# Fitting a minibinder to translation initiation factor IF-3

The surface we are looking at belongs to bacterial translation initiation factor IF-3. The binder lies along one of its helices, covering leucine and methionine side chains flanked by charged ones, and reaches over to a neighbouring strand. Every structure and binding outcome here comes from computational prediction, with nothing measured at the bench.

Here is the target: MSKHIRVNEQIRAKEVRLIDADGNQAGIVSVREALELADQRELDLVEVSPEANPPVCKLLDFGKYKYQMSKKQAPSKKIDIKEIKIRPQIGIHDLELKVRNIRRFLDEGHKAKVVMFFRGREMARPELGLMVFERLTQMLPGKFNIEMKQKLEGNHITMVIGPSSK

And here is the starting binder, a helical protein of 63 residues: SLSPALREELRQELIAGFEEAARDEPGNPEYAEYYRAAREDPALLNRLVDMLLVVNEYRARRQ

Structure prediction before any mutation:
């Protein structure tokens, strides 16, 4: 079963069973009618039961709904993005510790977001920080994917490393 | 894609920057190693040039 939830214009049925914002059943209505009601309430039309005939849709805030669904679907193991902070002046032994942690996170199925902050005069020599990222990727054992190459964001550089299925 | 002449200029700028860092902070053993590595490993130096281009191009666009 796909976890893709159809919202608003993504809904393919011509008619739906509508549950209004107060939880009351408004009956079977056209999707166009349901969309108009959603717009009037500044809510989303969300297909909560696609297997029903007609599908069941509900007027609700989709962002809030997604947040609540993620809490109910907390499996025994979830994919996280683990943040690892590194300074440009990091010594080799501390870098080895960071690499071991990154490898562990990747083995657990998480992504690693490596963030380097530059302070003061460090911004004048970005190559010192870039060398650290180079050494990190050379030291990282096993298979991995660079999902986001080094990107400058204000006074810091970010790189995202993900696990490799191969 | 960068011209070969411009890539060579950036390579020399990187080597000079590492040399300057090692000279300015002689008590930091990592900087002397960075200077040696940049001089002795052309593939590493080219990868550093590629990373530097992304950073410099972004900064130039913000001016």
């Amino acid at each position: 079963m796909s976890k893709h939830i159809r919202v608003n214009e993504q809904i393919r049925a011509k008619e739906v069973r509508l549950i209004d914002a107060d939880g009351n059943q408004a009956g079977i209505v056209s999707v166009r009618e349901a969309l108009e009601l959603a717009d009037q309430r500044e809510l989303d039309l969300v297909e909560v039961s696609p297997e029903a005939n007609p599908p069941v849709c509900k007027l609700l805030d989709f962002g809030k709904y997604k947040y609540q669904m993620s809490k109910k679907q907390a499996p025994s193991k979830k994919i996280d993005i683990k943040e690892i902070k590194i300074r440009p002046q990091i010594g080799i032994h501390d870098l080895e510790l960071k690499v071991r942690n990154i490898r562990r996170f990747l083995d657990e199925g998480h992504k690693a977001k490596v963030v380097m902050f530059f302070r003061g005069r460090e911004m004048a020599r970005p190559e010192l920080g870039l060398m650290v990222f180079e050494r990190l990727t050379q030291m990282l054992p096993g298979k991995f994917n660079i999902e986001m190459k080094q990107k400058l964001e204000g006074n810091h550089i970010t790189m995202v490393i993900g696990p490799s299925s191969k | 894609s960068l011209s070969p002449a411009l890539r060579e200029e950036l390579r020399q700028e990187l080597i000079a920057g590492f040399e300057e860092a090692a000279r300015d902070e002689p008590g930091n053993p990592e900087y002397a190693e960075y200077y040696r590595a940049a001089r002795e490993d052309p593939a590493l130096l080219n990868r550093l040039v590629d990373m530097l281009l992304v950073v410099n191009e972004y900064r130039a666009r913000r001016q």

Each trial makes one or more replacements in the best design so far, which we call the incumbent, and is compared with it.

## 1. Position 62

We begin with R to M at position 62, in the binder's fourth helix. This variant is predicted to bind neither more strongly nor more weakly than the incumbent. The arginine has no lasting contact with the target, and methionine only grazes the target's G154, so little seems to be at stake. We keep the starting design.

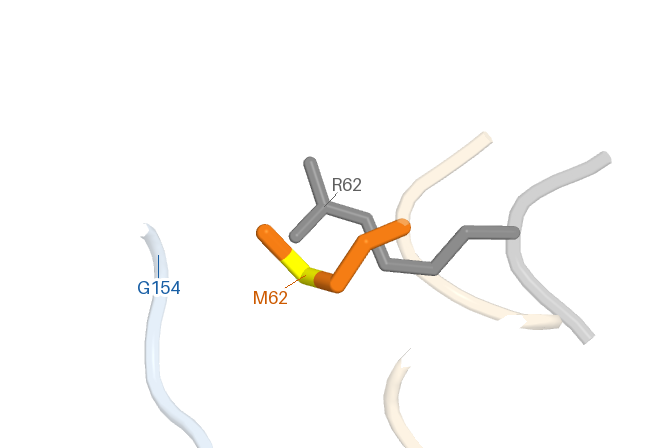
R to M at position 62 beside the target's G154, with the old side chain in gray, the new one in orange and the target in blue. Dashes in these pictures mark polar contacts in a single prediction; the text follows the consensus of the predictions, so the two can differ.

## 2. Position 21

For A to K at position 21, in the first helix, the calculation suggests poorer binding. The alanine sits against the target's R125 and L128, while the lysine variant has no reliable pose. A long, positive side chain may be too much for this spot, though we cannot see a clash directly. Alanine stays.

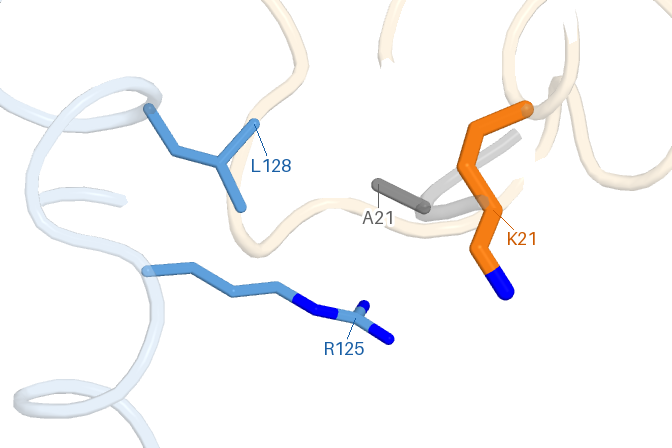
A to K at position 21, laid onto the earlier design's pose, with the target's R125 and L128.

## 3. Position 14

Now L to I at position 14, also in the first helix. The predicted verdict is a gain. Both side chains rest against the target's E127, but the binder's V55 now also meets the target's L130. Isoleucine branches closer to the backbone and may subtly change how the helices settle, although the local contact does not explain the gain. This becomes the incumbent.

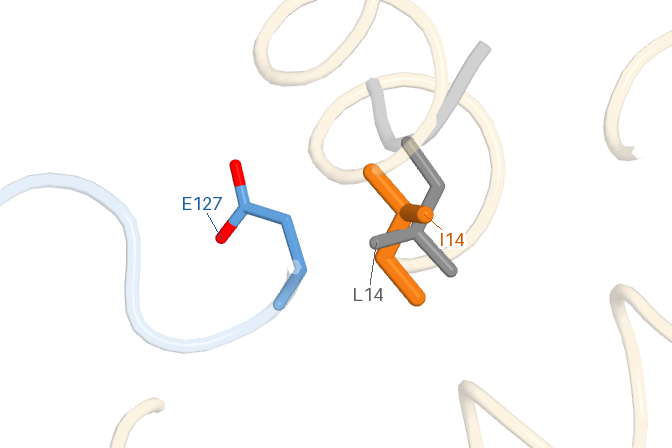
L to I at position 14, with the target's E127.

## 4. Position 34

We build Y to L at position 34, in the second helix, and the variant is predicted to be much the weaker binder. Tyrosine covers the target's L128, M131 and R135, and hydrogen-bonds to that arginine. With leucine, the model cannot place the binder with confidence. Being hydrophobic is apparently not enough to stand in for the broad ring and its hydroxyl. We discard the replacement.

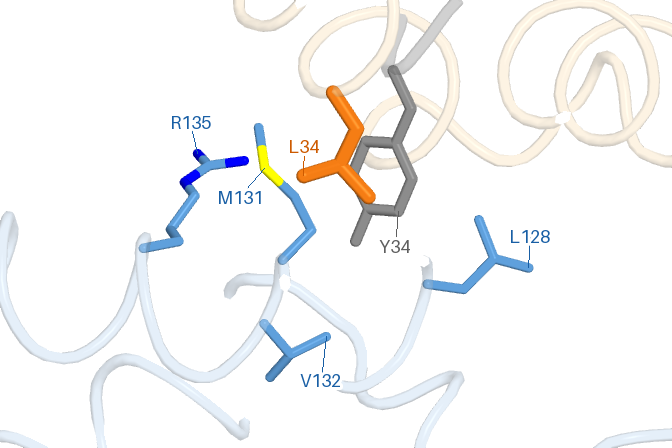
Y to L at position 34, with the target's L128, M131, V132 and R135.

## 5. Position 54

Modelling V to R at position 54, in the third helix, suggests better binding. Valine hardly reaches the target's Q150. Arginine hydrogen-bonds to it and lies along the target's K149, while the binder's E20 picks up contact with the target's R125. Notice that we now have two positive charges close together; the added reach and hydrogen bond presumably outweigh that cost. We carry R54 forward.

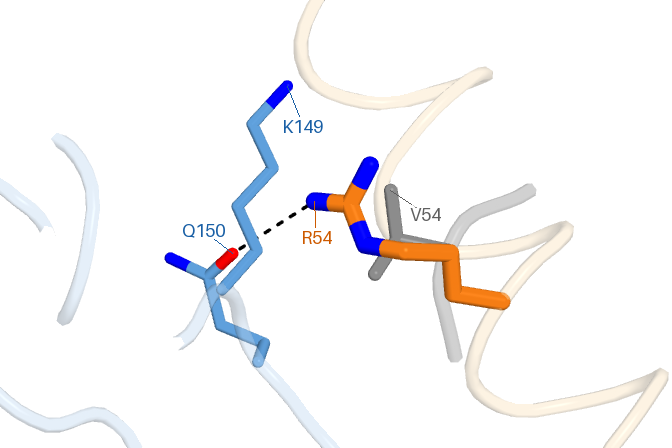
V to R at position 54, with the target's K149 and Q150.

## 6. Position 24

Next comes D to E at position 24, in the first helix, and the predicted verdict is neutral. Either acid forms a salt bridge with the target's R125, so the extra methylene seems to make little difference. The incumbent stands.

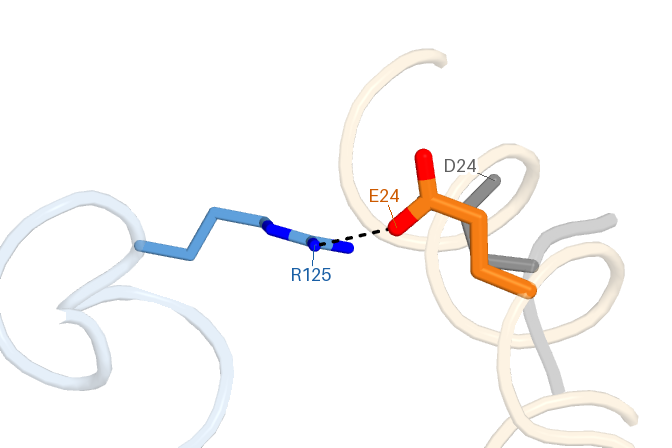
D to E at position 24, with the target's R125.

## 7. Position 52

With L to N at position 52, in the third helix, we get a binder predicted to be weaker. Leucine contacts the target's P126 and L130. Asparagine keeps only L130, and the binder's V55 loses its own contact with that residue. A shorter, polar side chain is probably a poor partner for this nonpolar patch, and we keep leucine.

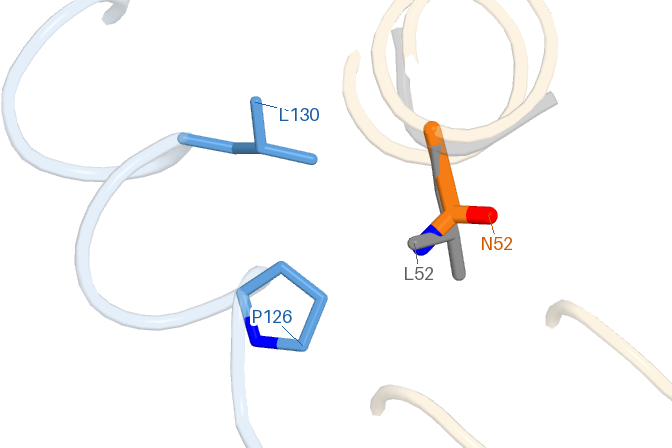
L to N at position 52, with the target's P126 and L130.

## 8. Position 58

For Y to W at position 58, in the fourth helix, the model suggests unchanged binding. Both rings lean on the target's K151, so the larger one finds no new partner here. The binder's V55 also slips away from the target's L130. We leave the incumbent as it is.

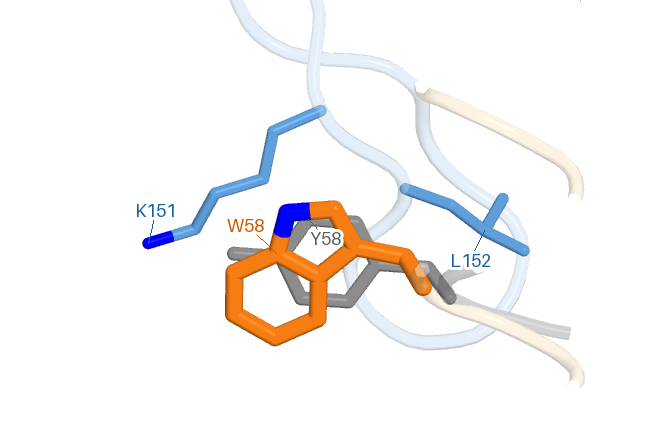
Y to W at position 58, with the target's K151 and L152.

## 9. Positions 28, 34 and 58

Here we combine N to R at position 28, Y to W at position 34 and Y to W at position 58. The predicted verdict is a gain.

Position 28, in a binder loop, goes from having no stable contact to resting on the target's Q89 and hydrogen-bonding to its backbone. The binder's W34 still covers the target's L128 and M131, but gives up the tyrosine's contacts with R135, and the binder's E30 loses its salt bridge to that arginine. The binder's W58 leaves the target's K151 for F118, M123, P126 and L152, a nonpolar cluster well suited to a large ring.

Remember that W58 alone was neutral. It may need its companions, and we cannot credit any single replacement. All three enter the incumbent.

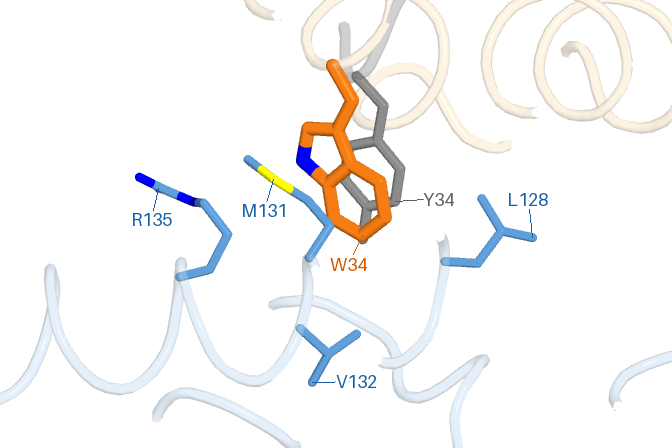
Y to W at position 34, with the target's L128, M131, V132 and R135.

## 10. Positions 29, 44 and 54

This variant carries P to E at position 29, L to S at position 44 and R to V at position 54. It is predicted to be a far weaker binder, and it has no dependable pose. The binder's P29 has no regular target contact, but its L44 rests on the target's M131 and E134, and its R54 hydrogen-bonds to the side chain and backbone of the target's Q150. Shrinking those two plausibly removes both packing and hydrogen bonds, though we cannot divide the blame. None is kept.

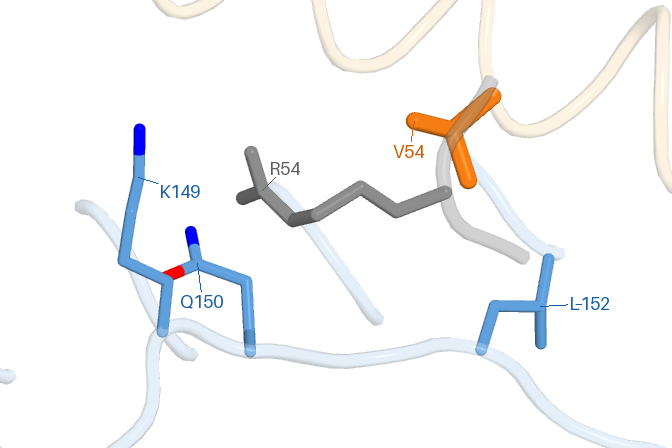
R to V at position 54, with the target's K149, Q150 and L152.

## 11. Position 21

Modelling A to Q at position 21 suggests much poorer binding. Glutamine touches the target's L128, just as alanine does, but look at the neighbours. The binder's Y31 and W34 both lose L128, and its D24 loses the salt bridge to the target's R125. Since lysine also fared poorly, the likely lesson is that a long side chain here props the surfaces apart. Alanine remains.

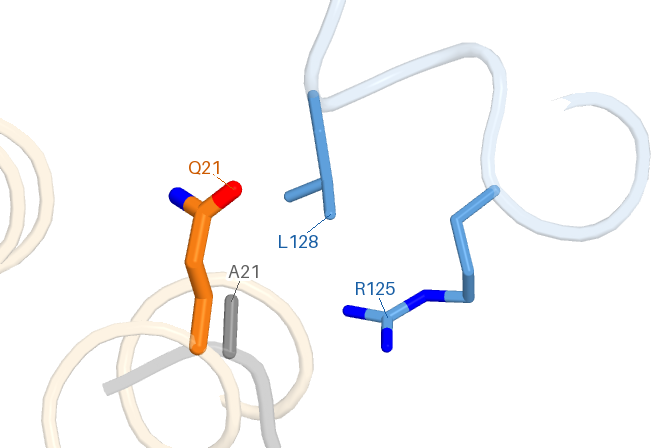
A to Q at position 21, with the target's R125 and L128.

## 12. Positions 2, 24 and 57

We take together L to V at position 2, D to E at position 24 and E to G at position 57. The predicted verdict is a gain.

Position 2, in the binder's opening loop, makes no sustained target contact either way. Position 24 keeps its salt bridge to the target's R125, and position 57, in the fourth helix, only brushes the target's L152 before and after. Elsewhere, the binder's L52 gains contact with the target's P126, while its R54 loses the hydrogen bond to the backbone of the target's Q150. These small shifts offer no clear explanation, and E24 alone was neutral earlier. We carry all three forward.

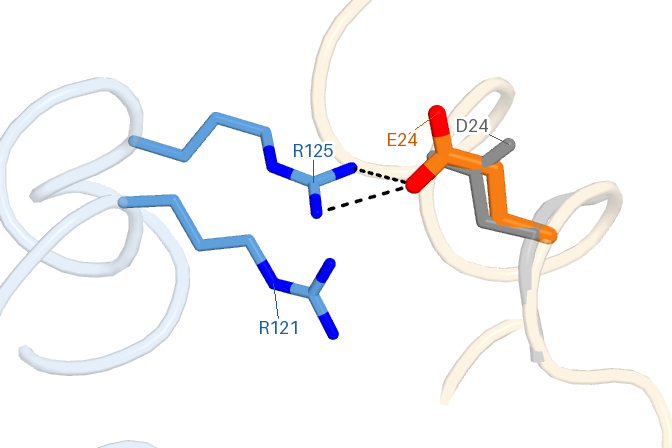
D to E at position 24, with the target's R121 and R125.

## 13. Positions 18, 30 and 47

Now we build F to E at position 18, E to D at position 30 and R to Q at position 47. The variant is expected to bind far more weakly, and its placement is uncertain. In the incumbent, F18 spans the target's E127, L128 and M131, E30 skims the target's I90, G91 and I92, and R47 pairs with the target's E134. Trading a ring for an acid beside E127 looks costly, as does removing the charge at 47, but this trial cannot separate the effects. We drop all three.

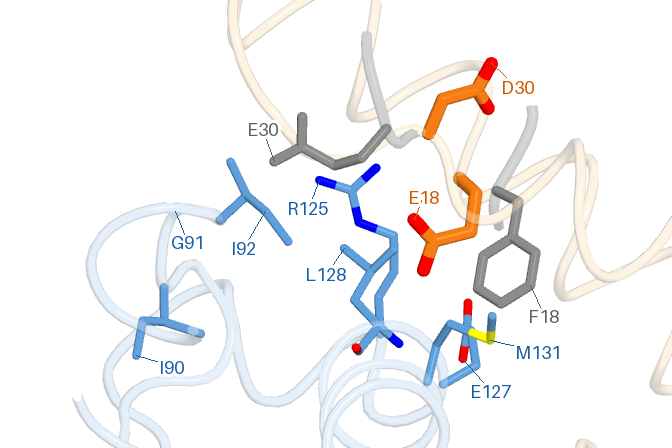
F to E at position 18 and E to D at position 30, laid onto the earlier design's pose, with the target's I90, G91, I92, R125, E127, L128 and M131.

## 14. Position 13

For E to Y at position 13, in the first helix, the calculation suggests unchanged binding. Glutamate makes only glancing contact with the target's E127, and tyrosine finds no consistent partner. The binder's M51 gains contact with the target's E134, to no evident benefit. The incumbent holds.

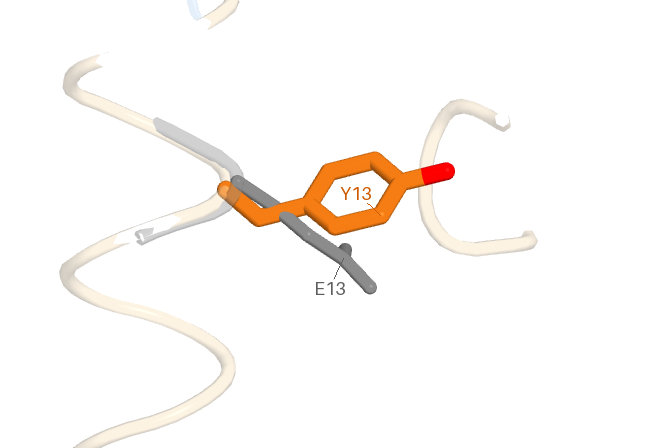
E to Y at position 13, with no target residue near enough to draw.

## 15. Position 61

We turn to R to W at position 61, in the fourth helix. The predicted verdict is neutral. Arginine just grazes the target's M123, whereas tryptophan lies against M123, L152, G154 and N155. The binder's V55 also reaches the target's K151, and its R62 gains a salt bridge to the target's E127 and a hydrogen bond to the backbone of A124. The contacts do not tell us why all this brings no advantage. We keep arginine.

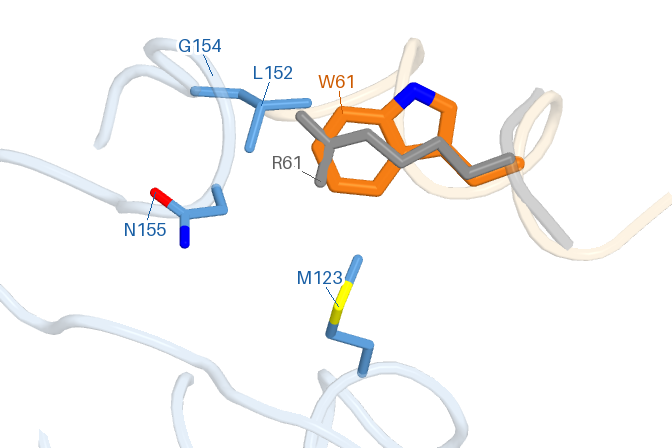
R to W at position 61, with the target's M123, L152, G154 and N155.

## 16. Position 47

The variant with R to H at position 47, in the third helix, is predicted to be the weaker binder. The salt bridge to the target's E134 becomes a hydrogen bond, and the binder's L48 loses the target's L130. A new salt bridge from the binder's E33 to the target's R135 does not make up the difference. Histidine, shorter and mostly uncharged, seems a poorer match for glutamate, so R47 stays.

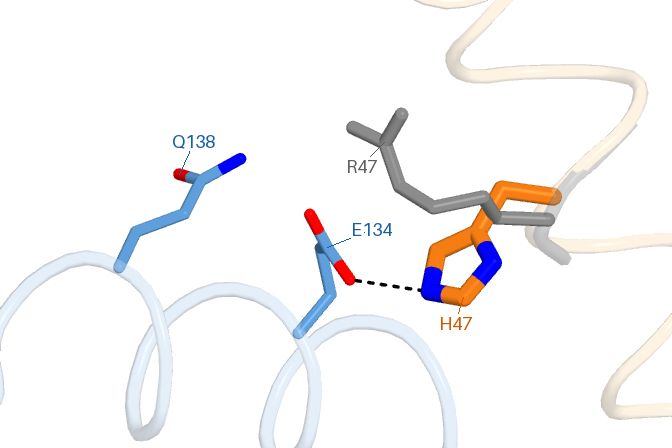
R to H at position 47, with the target's E134 and Q138.

## 17. Position 62

Modelling R to D at position 62 suggests no real change in binding. Neither residue holds a contact with the target, though the binder's M51 picks up the target's E134. With methionine and a reversed charge both tolerated, this position appears to matter little. The incumbent is unchanged.

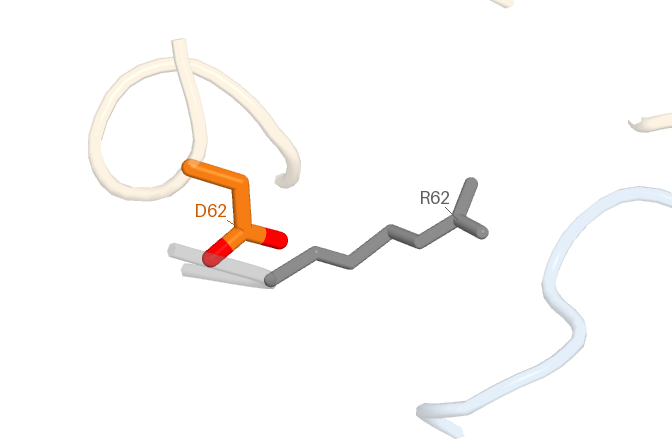
R to D at position 62, with the old binder laid onto the new pose and no target residue near enough to draw.

## 18. Position 61

For R to N at position 61, the predicted verdict is neutral. Asparagine gives up the arginine's faint contact with the target's M123. Since tryptophan made no difference either, this edge of the interface probably contributes little, and we stay with the incumbent.

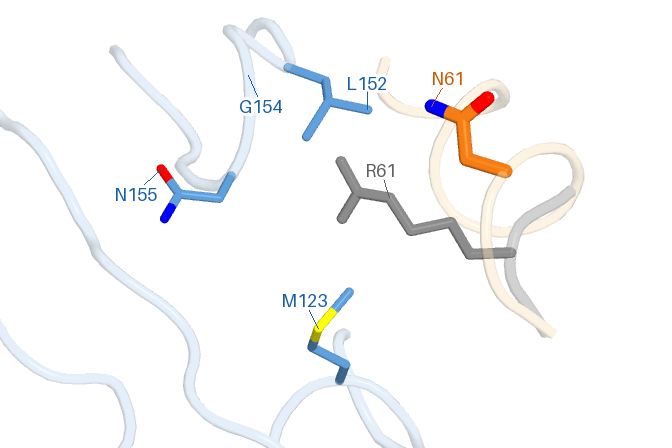
R to N at position 61, with the target's M123, L152, G154 and N155.

## 19. Position 47

With R to E at position 47, the variant is predicted to bind more weakly. An acid now faces the target's E134 where there was a salt bridge. The binder's E33, M51 and V55 gain contacts with the target's R135, E134 and K151 respectively, without rescuing it. Taken with the histidine result, this points to a preference for positive charge, and we keep arginine.

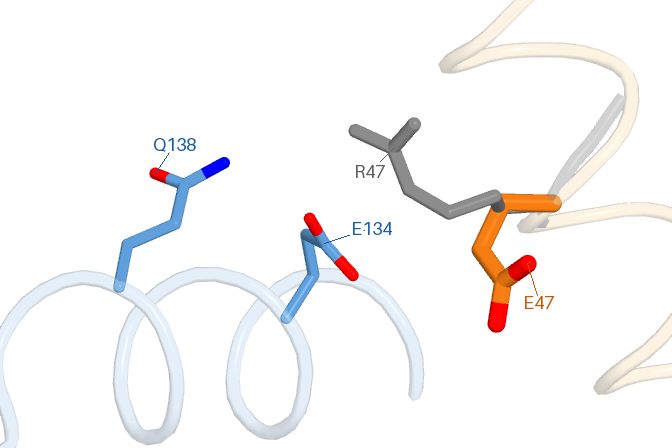
R to E at position 47, with the target's E134 and Q138.

## What this target wants from a binder

Our best design is the one from trial 12: SVSPALREELRQEIIAGFEEAAREEPGRPEYAEWYRAAREDPALLNRLVDMLLRVNGWRARRQ

It differs from the start by V2, I14, E24, R28, W34, R54, G57 and W58. It is predicted to bind far better, with a confidently modelled interface.

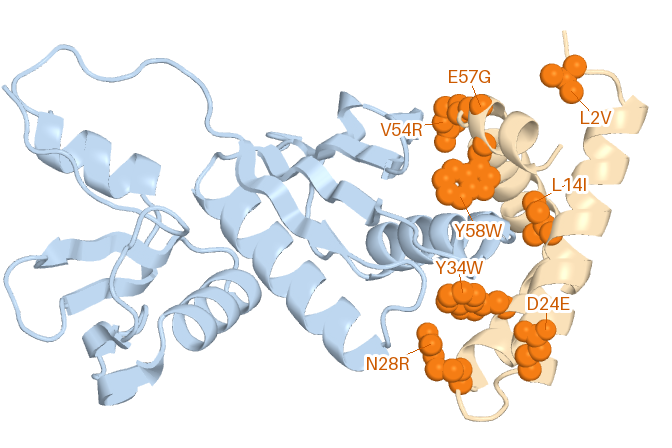
The final complex, with the target in pale blue, the binder in pale orange and the side chains that differ from the start as orange spheres.

The predictions favor nonpolar cover over the target's P126, L128, L130 and M131. The binder supplies it through aromatic rings at 18, 31 and 34, leucines at 44, 48 and 52, and methionine at 51. Isoleucine is preferred to leucine at 14, and position 21 seems to need a side chain as small as alanine. Farther along, the binder's V55 meets the target's L152 and I157, and its W58 settles among the target's F118, M123, P126 and L152, although that tryptophan helped, if at all, only in combination.

Around this core, the predictions favor arginine at 47 for the target's E134, arginine at 54 to reach the target's Q150, and either acid at 24 for the target's R125. The binder's R28 hydrogen-bonds to the backbone of the target's Q89 and I90, but its separate value is untested.

They argue against long side chains at 21, swapping the ring at 34 for leucine, a short polar residue at 52, and giving up the positive charge at 47. At binder positions 13, 61 and 62, none of the replacements tried changes predicted binding appreciably, even when it adds contacts.